Minibinder against the VOC domain-containing protein from Fundidesulfovibrio

The target is a VOC domain-containing protein from Fundidesulfovibrio, and the binder is an 80-residue minibinder.

Target sequence: MSAVSLTPNLMVENVHRAAAFWCGLLGFTFRMGVDSARGFHQALDPGADLVYAQFVSGSCEVMVQRRDSLGGELPLLAGRPTGGAFTLYLQVDDLEALHARLKDAVTTVKGPETAFYGMREWYVTDPDGTVVCLAQPAGA

Starting design, the first current lead: QNEQYYIARVKPASVSAEEARRRLQEFARSSGLWKVEADPDDPNVVAVILYLRHMNQLMNFLEREGISFSEFQLEQRTRR

This is the structural model for those sequences.
Amino acid sequence: MSAVSLTPNLMVENVHRAAAFWCGLLGFTFRMGVDSARGFHQALDPGADLVYAQFVSGSCEVMVQRRDSLGGELPLLAGRPTGGAFTLYLQVDDLEALHARLKDAVTTVKGPETAFYGMREWYVTDPDGTVVCLAQPAGA
Amino acid sequence: QNEQYYIARVKPASVSAEEARRRLQEFARSSGLWKVEADPDDPNVVAVILYLRHMNQLMNFLEREGISFSEFQLEQRTRR
Repeated sequence: MSAVSLTPNLMVENVHRAAAFWCGLLGFTFRMGVDSARGFHQALDPGADLVYAQFVSGSCEVMVQRRDSLGGELPLLAGRPTGGAFTLYLQVDDLEALHARLKDAVTTVKGPETAFYGMREWYVTDPDGTVVCLAQPAGA
Repeated sequence: QNEQYYIARVKPASVSAEEARRRLQEFARSSGLWKVEADPDDPNVVAVILYLRHMNQLMNFLEREGISFSEFQLEQRTRR
């Protein structure tokens, strides 16, 4: 048996704030969301009280789920801090352009810098504390 | 256990509800990601019982199978 897919589901305090980061800043596409009244949304509606959303970019998928909704599905998680003790490694097609556009809009944790193994890496944090490494082969 | 889950009531447009139900059930048997039931009030609706965190797999499945839908409605439930 082998794995079929892996998709992060990030606990967030605010789905619209997460969408501003993933879609507004990182250029992911809002695929769908669910609001607190169980409404199904195929477009990002600023007036909706969203509890869940899916963001996509090519083959990359990220889900976000508000604490109360995720904790309702998995009570063990309800009291845990957002952000977790992990990083998301996200290879992008033009890191320098992304950095030039975003450097004043996101919190930098580390970089941009070139790692000894040849990757240009820029660590940022999303509004809920999730650490995302934006990466590209150096010289690409 | 006081767990929350959802019933997604999907009205397929590109295939019959019977065919959609069959494909969703077959995938569920191996994946365990959802349960499938017939909707007692509308034979053209497939009821998919899942956690919201598995909704992306449902959307991926529908797209991969070419199953478009005219309605997609959610009902939240609590499991004891």

The structures and binding outcomes on this page are all computed by models, and none of them is a laboratory measurement.

The first design carries Y51E, R53K, M59N and L74N. In the starting binder, Tyr51 sits in a loop against target Glu73. Arg53, on helix 2, forms a salt bridge and a backbone hydrogen bond with Glu73 and also touches target Leu74. Met59, on the same helix, covers target Phe40, and Leu74, on strand 4, lies on target Val34 and Arg38. The modelled interface deteriorates, and the starting design stays the lead. The new side chains have no reliable predicted placement, so their contacts can't be compared. One likely factor is Y51E, which brings a negative charge towards Glu73.

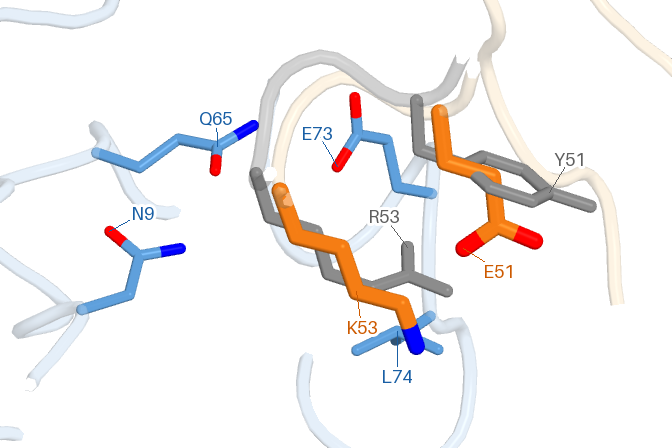
Y51E and R53K laid onto the earlier design's pose, with the old side chains in gray, the new ones in orange and target residues Asn9, Gln65, Glu73 and Leu74 in blue. Each close-up shows one of several predicted models, with close polar atoms joined by dashes; a bond that most other predictions lack is treated as absent in the text.

The next design combines Y51W, N60V, F72H and E75L. Binder Tyr51 rests on target Glu73, Asn60 on helix 2 hydrogen-bonds to target Arg31 and Glu61, Phe72 on strand 4 covers target Phe40, and Glu75 comes only marginally near target Arg38. Compared with the starting design, the modelled interface deteriorates, so all four swaps are dropped. The placement is again too uncertain to read contacts from. Valine's side chain can't hydrogen-bond, which may cost the binder its link to Arg31 and Glu61.

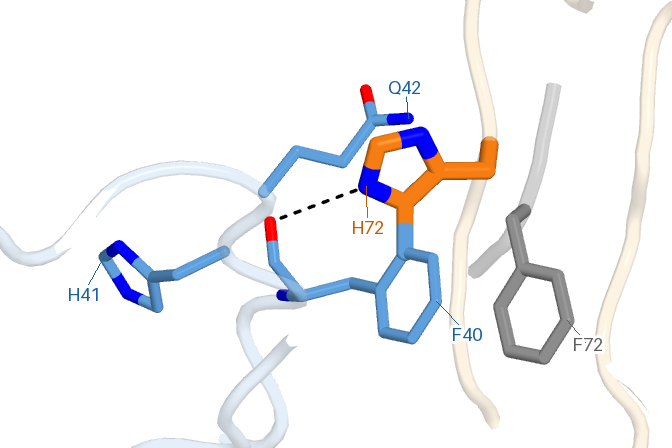
F72H beside target residues Phe40, His41 and Gln42.

L52F and F72L come together in the following design. Leu52, on helix 2, touches target Val34 and Tyr52, while its backbone hydrogen-bonds to Glu73; Phe72 lies on target Phe40. Here too the modelled interface deteriorates, and the lead is unchanged. No trustworthy pose shows where the new side chains go. Both swaps stay hydrophobic, so polarity is an unlikely cause; phenylalanine's extra bulk at position 52 is one possibility.

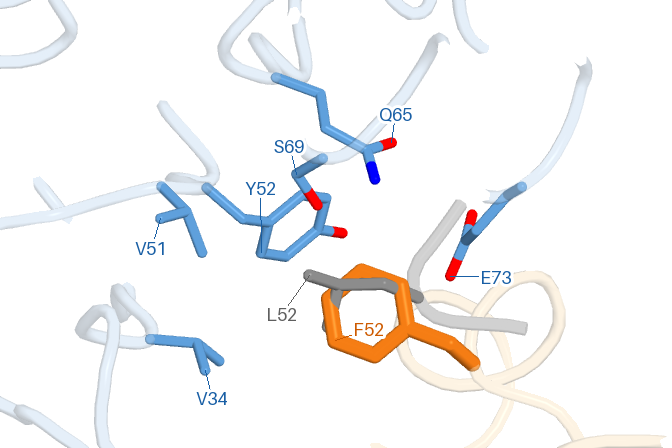
L52F near target residues Val34, Val51, Tyr52, Gln65, Ser69 and Glu73.

Next come Q4E and F72I. Gln4, on strand 1, pairs backbone to backbone with target Gly72 and rests against it, and Phe72 covers target Phe40. The modelled interface improves, and both swaps carry forward into a new current lead. Glu4 keeps the contacts with Gly72, and Ile72 still covers Phe40. Elsewhere, Arg53 gains target Leu70, while binder Asn56 and Gln57 lose hydrogen bonds to target Thr7 and Ser5. These contacts don't explain the gain.

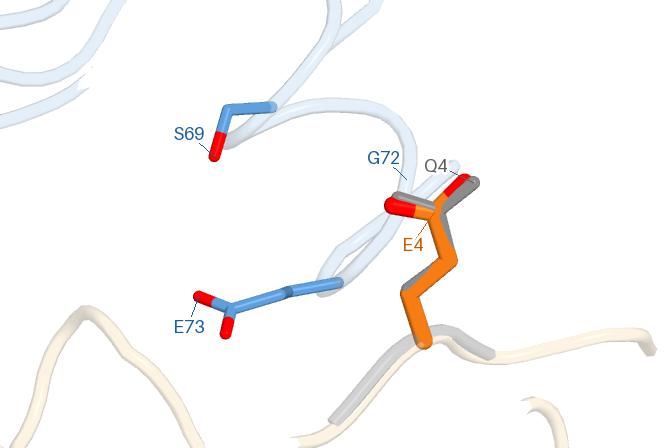
Q4E beside target residues Ser69, Gly72 and Glu73.

To that lead, another design adds K35E and N56G. Lys35, on strand 2, has no steady contact with the target. Asn56, on helix 2, hydrogen-bonds to target Glu61 and touches Met63. With these two swaps the modelled interface improves, and both are kept. Glu35 still makes no steady contact, whereas Gly56 offers a backbone hydrogen bond to target Tyr52. Binder Tyr6 now rests on target Arg38, and Asn60 adds a hydrogen bond to Gln54. Glycine's small size may let the backbone come closer, though the two swaps are not tested apart.

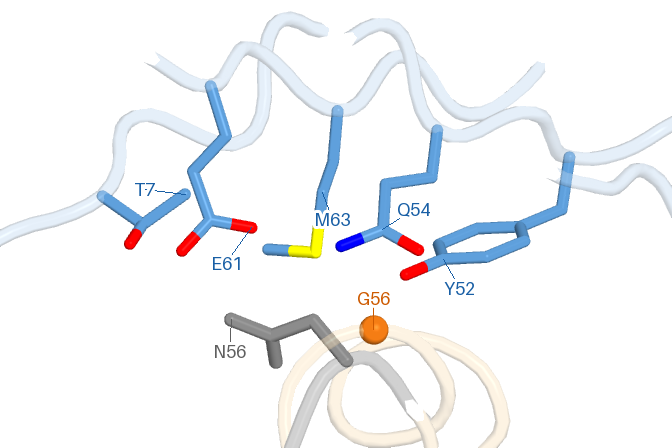
N56G among target residues Thr7, Tyr52, Gln54, Glu61 and Met63.

Four swaps follow: Q1I, E3V, Y6D and I72W. Gln1 is only marginally near target Pro75, and Glu3, on strand 1, has slight contact with target Gly72 and Glu73. Tyr6, on the same strand, lies on Arg38, and Ile72 on Phe40. The modelled interface improves again over the current lead, and all four swaps carry forward. Ile1 now rests on Pro75 and Val3 on Glu73. Asp6 forms a salt bridge with Arg38, despite sitting close to the like-charged Glu73, and Trp72 still covers Phe40. Binder Met55 gains Phe40, while Phe69 loses Gln42. The new charge pairing at Arg38 probably helps, but its share can't be isolated.

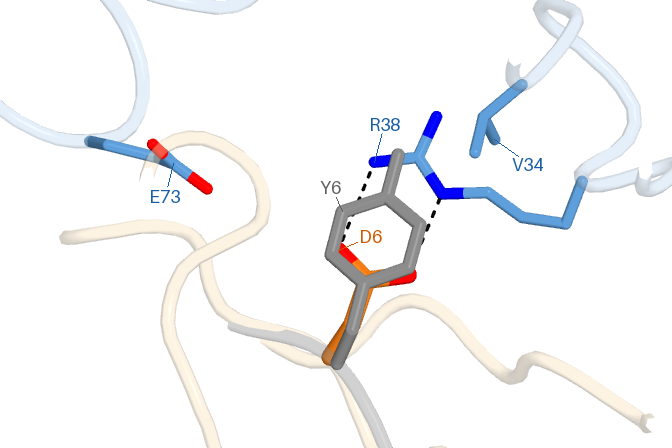
Y6D beside target residues Val34, Arg38 and Glu73.

N2P, F27R, R53F and N60R make up the next design. Asn2 is marginally near target Gly72, and Phe27, on helix 1, has no steady contact. Arg53 touches target Leu70, Glu73 and Leu74, with its salt bridge and backbone hydrogen bond to Glu73 in place. Asn60 hydrogen-bonds to target Arg31, Gln54 and Glu61. The modelled interface deteriorates sharply, and none of the swaps is kept. Phe53 gains Asn9 but loses both the salt bridge and the hydrogen bond. Arg60 forms a salt bridge with Glu61 but gives up Arg31 and Gln54. Binder Met55 and Met59 also lose contacts, and positions 2 and 27 add little. Arg60 may be repelled by the like charge of Arg31.

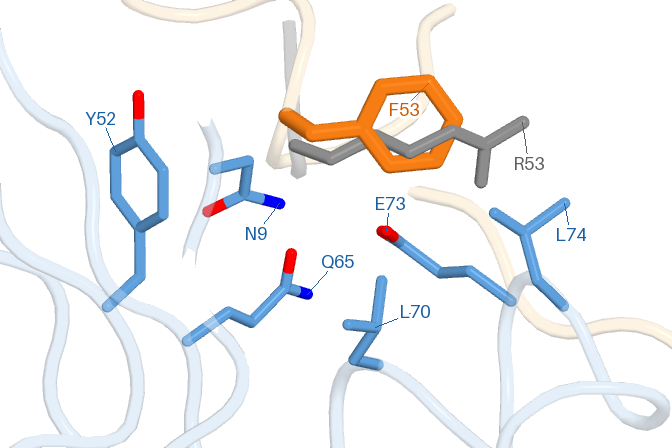
R53F among target residues Asn9, Tyr52, Gln65, Leu70, Glu73 and Leu74, in the design that also carries N60R.

R53F returns in a design with only W72I beside it. In the current lead, Arg53 holds Glu73 and touches Leu70 and Leu74, while Trp72 covers Phe40. The modelled interface holds about level, so the lead keeps Arg53 and Trp72. Phe53 reaches target Asn9, Leu70 and Leu74 but loses its links to Glu73; Ile72 stays on Phe40, and binder Phe69 regains Gln42. A loss at one position may be balancing a gain at the other, but this pair can't show it.

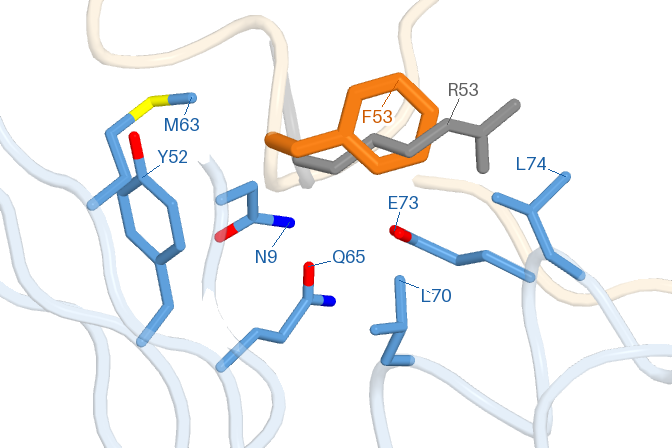
R53F among target residues Asn9, Tyr52, Met63, Gln65, Leu70, Glu73 and Leu74, in the design paired with W72I.

W72I also appears with Q76L. Trp72 covers target Phe40, and Gln76, also on strand 4, lies on target Arg38. This time the modelled interface improves, and both swaps enter the current lead. Ile72 and Leu76 keep the contacts of the residues they replace, and Phe69 again reaches target Gln42. The smaller isoleucine may leave more room for Phe69, since that contact returns in both designs with W72I.

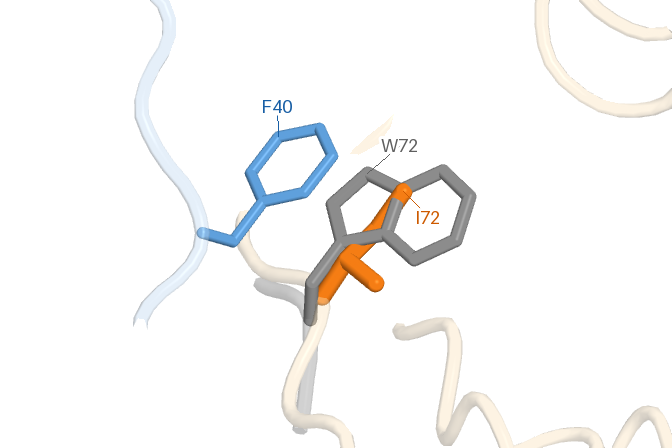
W72I against target residue Phe40.

A design with V3D and R53H follows. Val3 rests on target Glu73, and Arg53 grips the same residue through its salt bridge and backbone hydrogen bond while touching Leu70 and Leu74. The modelled interface deteriorates sharply, leaving the lead as it was. Asp3 keeps only a slight contact with Gly72. His53 hydrogen-bonds to Glu73 and touches Leu74, but loses the salt bridge and Leu70. Asp3 also adds negative charge near Glu73, a plausible part of the loss.

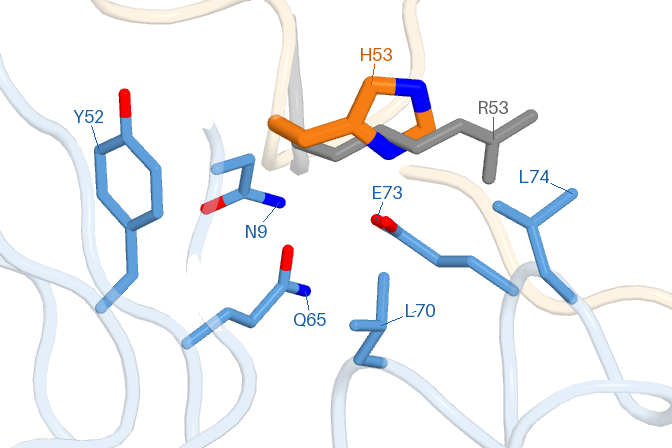
R53H among target residues Asn9, Tyr52, Gln65, Leu70, Glu73 and Leu74.

V3H and N60W are tried together. Val3 lies on target Glu73, and Asn60 hydrogen-bonds to target Arg31, Gln54 and Glu61. Relative to the current lead, the modelled interface deteriorates sharply, and both swaps are discarded. His3 moves to target Pro75, Trp60 finds no steady contact, and Arg53 loses some of its contact with Glu73. Tryptophan is probably too large and too hydrophobic to replace asparagine's polar contacts.

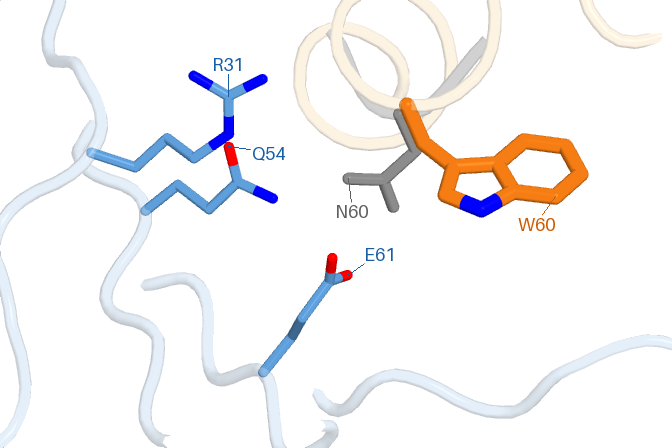
N60W beside target residues Arg31, Gln54 and Glu61.

Another design brings in D6Y, K11R, Y51F and R53F. Asp6 has its salt bridge with target Arg38, Lys11 on strand 1 has no steady contact, Tyr51 lies on Glu73, and Arg53 holds Glu73. The result is a modelled interface that deteriorates sharply, so the lead stands. Tyr6 rests on Arg38 and Glu73, Phe51 stays on Glu73, and Phe53 touches Asn9, Leu70, Glu73 and Leu74; Arg11 still makes no steady contact. Two salt bridges are gone, which the added aromatic surface may not repay.

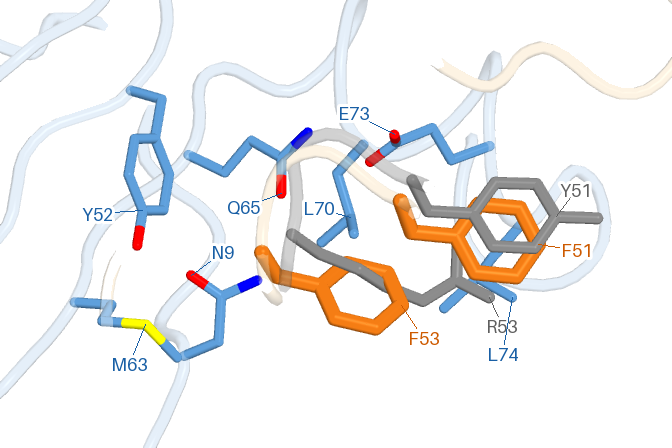
Y51F and R53F among target residues Asn9, Tyr52, Met63, Gln65, Leu70, Glu73 and Leu74.

D6Y comes back with L76Q. In the lead, Asp6 pairs with target Arg38, and Leu76 rests on the same arginine. The modelled interface deteriorates, and neither swap is kept. Tyr6 and Gln76 both still touch Arg38, but binder Arg53 loses some contact with Glu73, and Met55 loses Phe40. Tyrosine has no negative charge to pair with Arg38, a likely part of the cost.

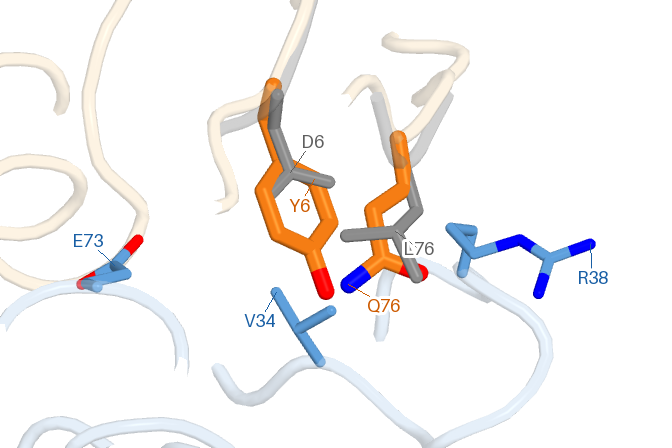
D6Y and L76Q around target residues Val34, Arg38 and Glu73.

D6E and L52V form the next pair. Asp6 makes the salt bridge with target Arg38, while Leu52 touches Val34 and Tyr52 and hydrogen-bonds to Glu73 through its backbone. Set against the lead, the modelled interface deteriorates, and the binder keeps Asp6 and Leu52. Glu6 retains the salt bridge, and binder Glu4 gains one with Arg38 as well. Val52 keeps Tyr52 and the backbone hydrogen bond but loses Val34. With the charge preserved, valine's smaller size is the likelier cause, though not a proven one.

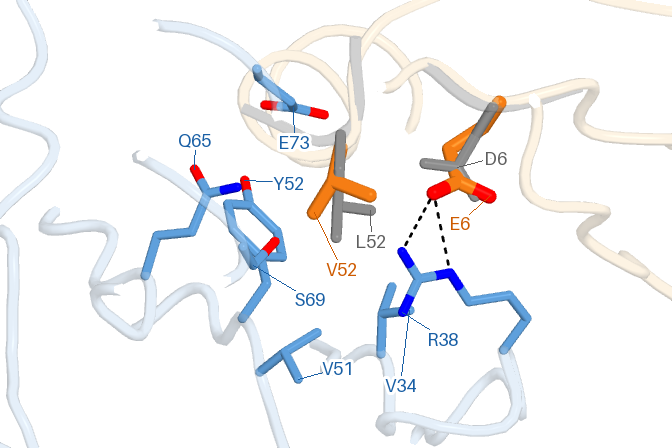
D6E and L52V among target residues Val34, Arg38, Val51, Tyr52, Gln65, Ser69 and Glu73.

Y51L, L52I, R53F and F69Y are combined next. Tyr51 and Arg53 both contact target Glu73, the latter through its salt bridge; Leu52 touches Val34 and Tyr52; and Phe69, in a loop, lies on Phe40 and Gln42. The modelled interface deteriorates sharply, and the four swaps go no further. Leu51 stays on Glu73, and Ile52 even adds Gln65 and Glu73 to its contacts. Phe53 loses its links to Glu73, however, and Tyr69 hydrogen-bonds to Gln42 but leaves Phe40. Losing Arg53's charge is a probable contributor.

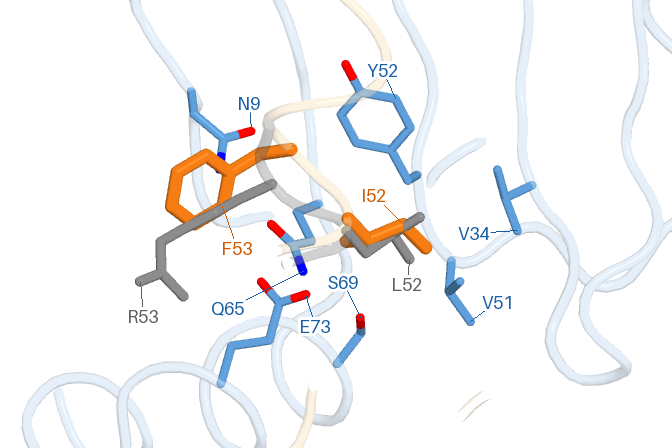
L52I and R53F among target residues Asn9, Val34, Val51, Tyr52, Gln65, Ser69 and Glu73.

The next design has D6Q and R53M, replacing the partners of target Arg38 and Glu73 respectively. The modelled interface deteriorates, and the current lead is retained. Gln6 hydrogen-bonds to both Arg38 and Glu73. Met53 keeps the backbone hydrogen bond to Glu73 and the contact with Leu74, but loses Leu70. Both new side chains are neutral, so two salt bridges disappear, which fits the result.

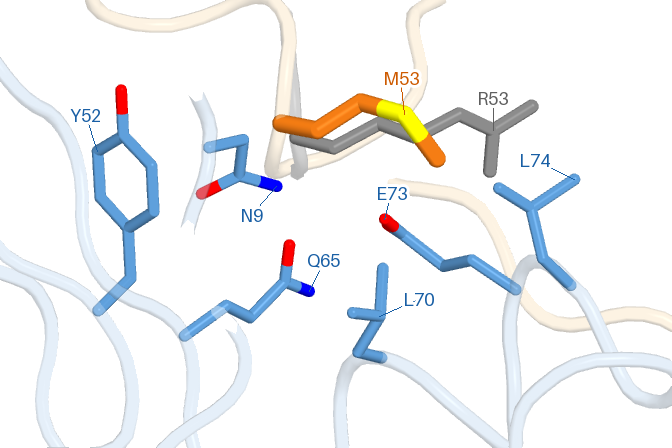
R53M among target residues Asn9, Tyr52, Gln65, Leu70, Glu73 and Leu74.

E4Q and D6S are tested as a pair on strand 1. Glu4 pairs with target Gly72 through its backbone, and Asp6 forms the salt bridge with Arg38. Once more the modelled interface deteriorates, and both acids stay in the lead. Gln4 keeps every contact with Gly72, but Ser6 has only a faint contact with Arg38, and binder Arg53 loses some of its contact with Glu73. Serine is short and uncharged, so it probably can't do aspartate's work here.

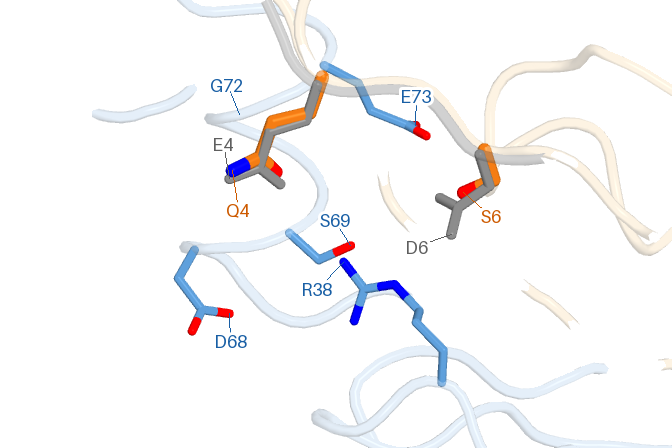
E4Q and D6S beside target residues Arg38, Asp68, Ser69, Gly72 and Glu73.

One more design joins S30R to R53F. Ser30, on helix 1, has no steady contact with the target, while Arg53 holds Glu73 and touches Leu70 and Leu74. The modelled interface deteriorates, and the lead is not replaced. Arg30 makes no steady contact either. Phe53 still touches Leu70, Glu73 and Leu74, but without the salt bridge or the backbone hydrogen bond, a loss that probably matters.

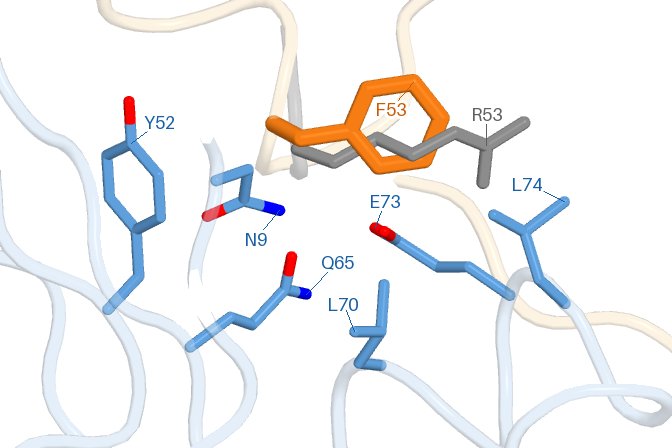
R53F among target residues Asn9, Tyr52, Gln65, Leu70, Glu73 and Leu74, in the design that also carries S30R.

The best design overall is therefore the one that added W72I and Q76L. It differs from the start by Q1I, E3V, Q4E, Y6D, K35E, N56G, F72I and Q76L, and its modelled interface is far better than the starting one, with a confident predicted pose.

Final design: INVEYDIARVKPASVSAEEARRRLQEFARSSGLWEVEADPDDPNVVAVILYLRHMGQLMNFLEREGISFSEIQLELRTRR

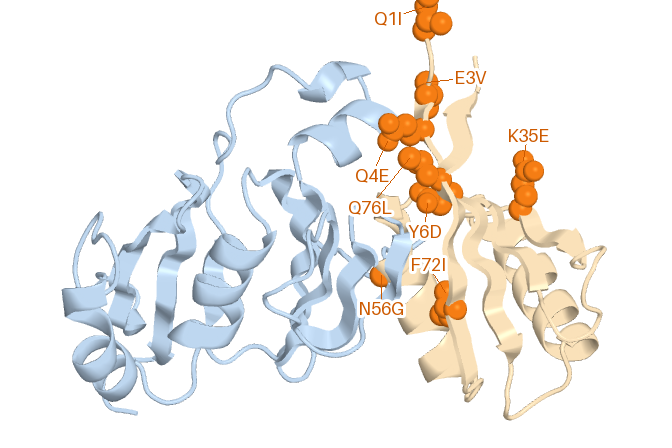
The whole final complex, with the target in pale blue, the binder in pale orange and the side chains that differ from the start as orange spheres.

What the predictions favor is a binder that matches two charged target residues and covers the hydrophobic surface between and around them. For target Glu73, they favor arginine at position 53: lysine, histidine, methionine and phenylalanine never improve the interface, although phenylalanine once breaks even beside W72I. For target Arg38, they favor aspartate at position 6. Tyrosine, glutamine and serine all appear in weaker designs, and so does glutamate, even though it keeps the salt bridge. All of these swaps had companions, so the size of each effect remains uncertain.

Asparagine suits position 60, where it hydrogen-bonds to target Arg31, Gln54 and Glu61; valine, arginine and tryptophan all accompany losses. Leucine at 52 suits the patch around target Val34 and Tyr52, as phenylalanine, valine and isoleucine fare worse in combination. Around target Phe40, the best design uses Met55, Met59, Phe69, Ile72 and Leu74. Isoleucine at 72 is the best supported of these, since it is present in two improving designs. Small or hydrophobic residues also serve at the edges: glycine at 56, valine at 3 and leucine at 76. At position 4, the backbone pairing with target Gly72 survives with either glutamine or glutamate, so the side chain's role is unclear.

The things to avoid are extra negative charge facing Glu73 without a partner, positive charge beside Arg31, and bulky or purely hydrophobic side chains where asparagine 60 makes its hydrogen bonds. New contacts alone are a poor guide: several swaps gain neighbors while the predicted interface gets worse, often when a salt bridge is lost.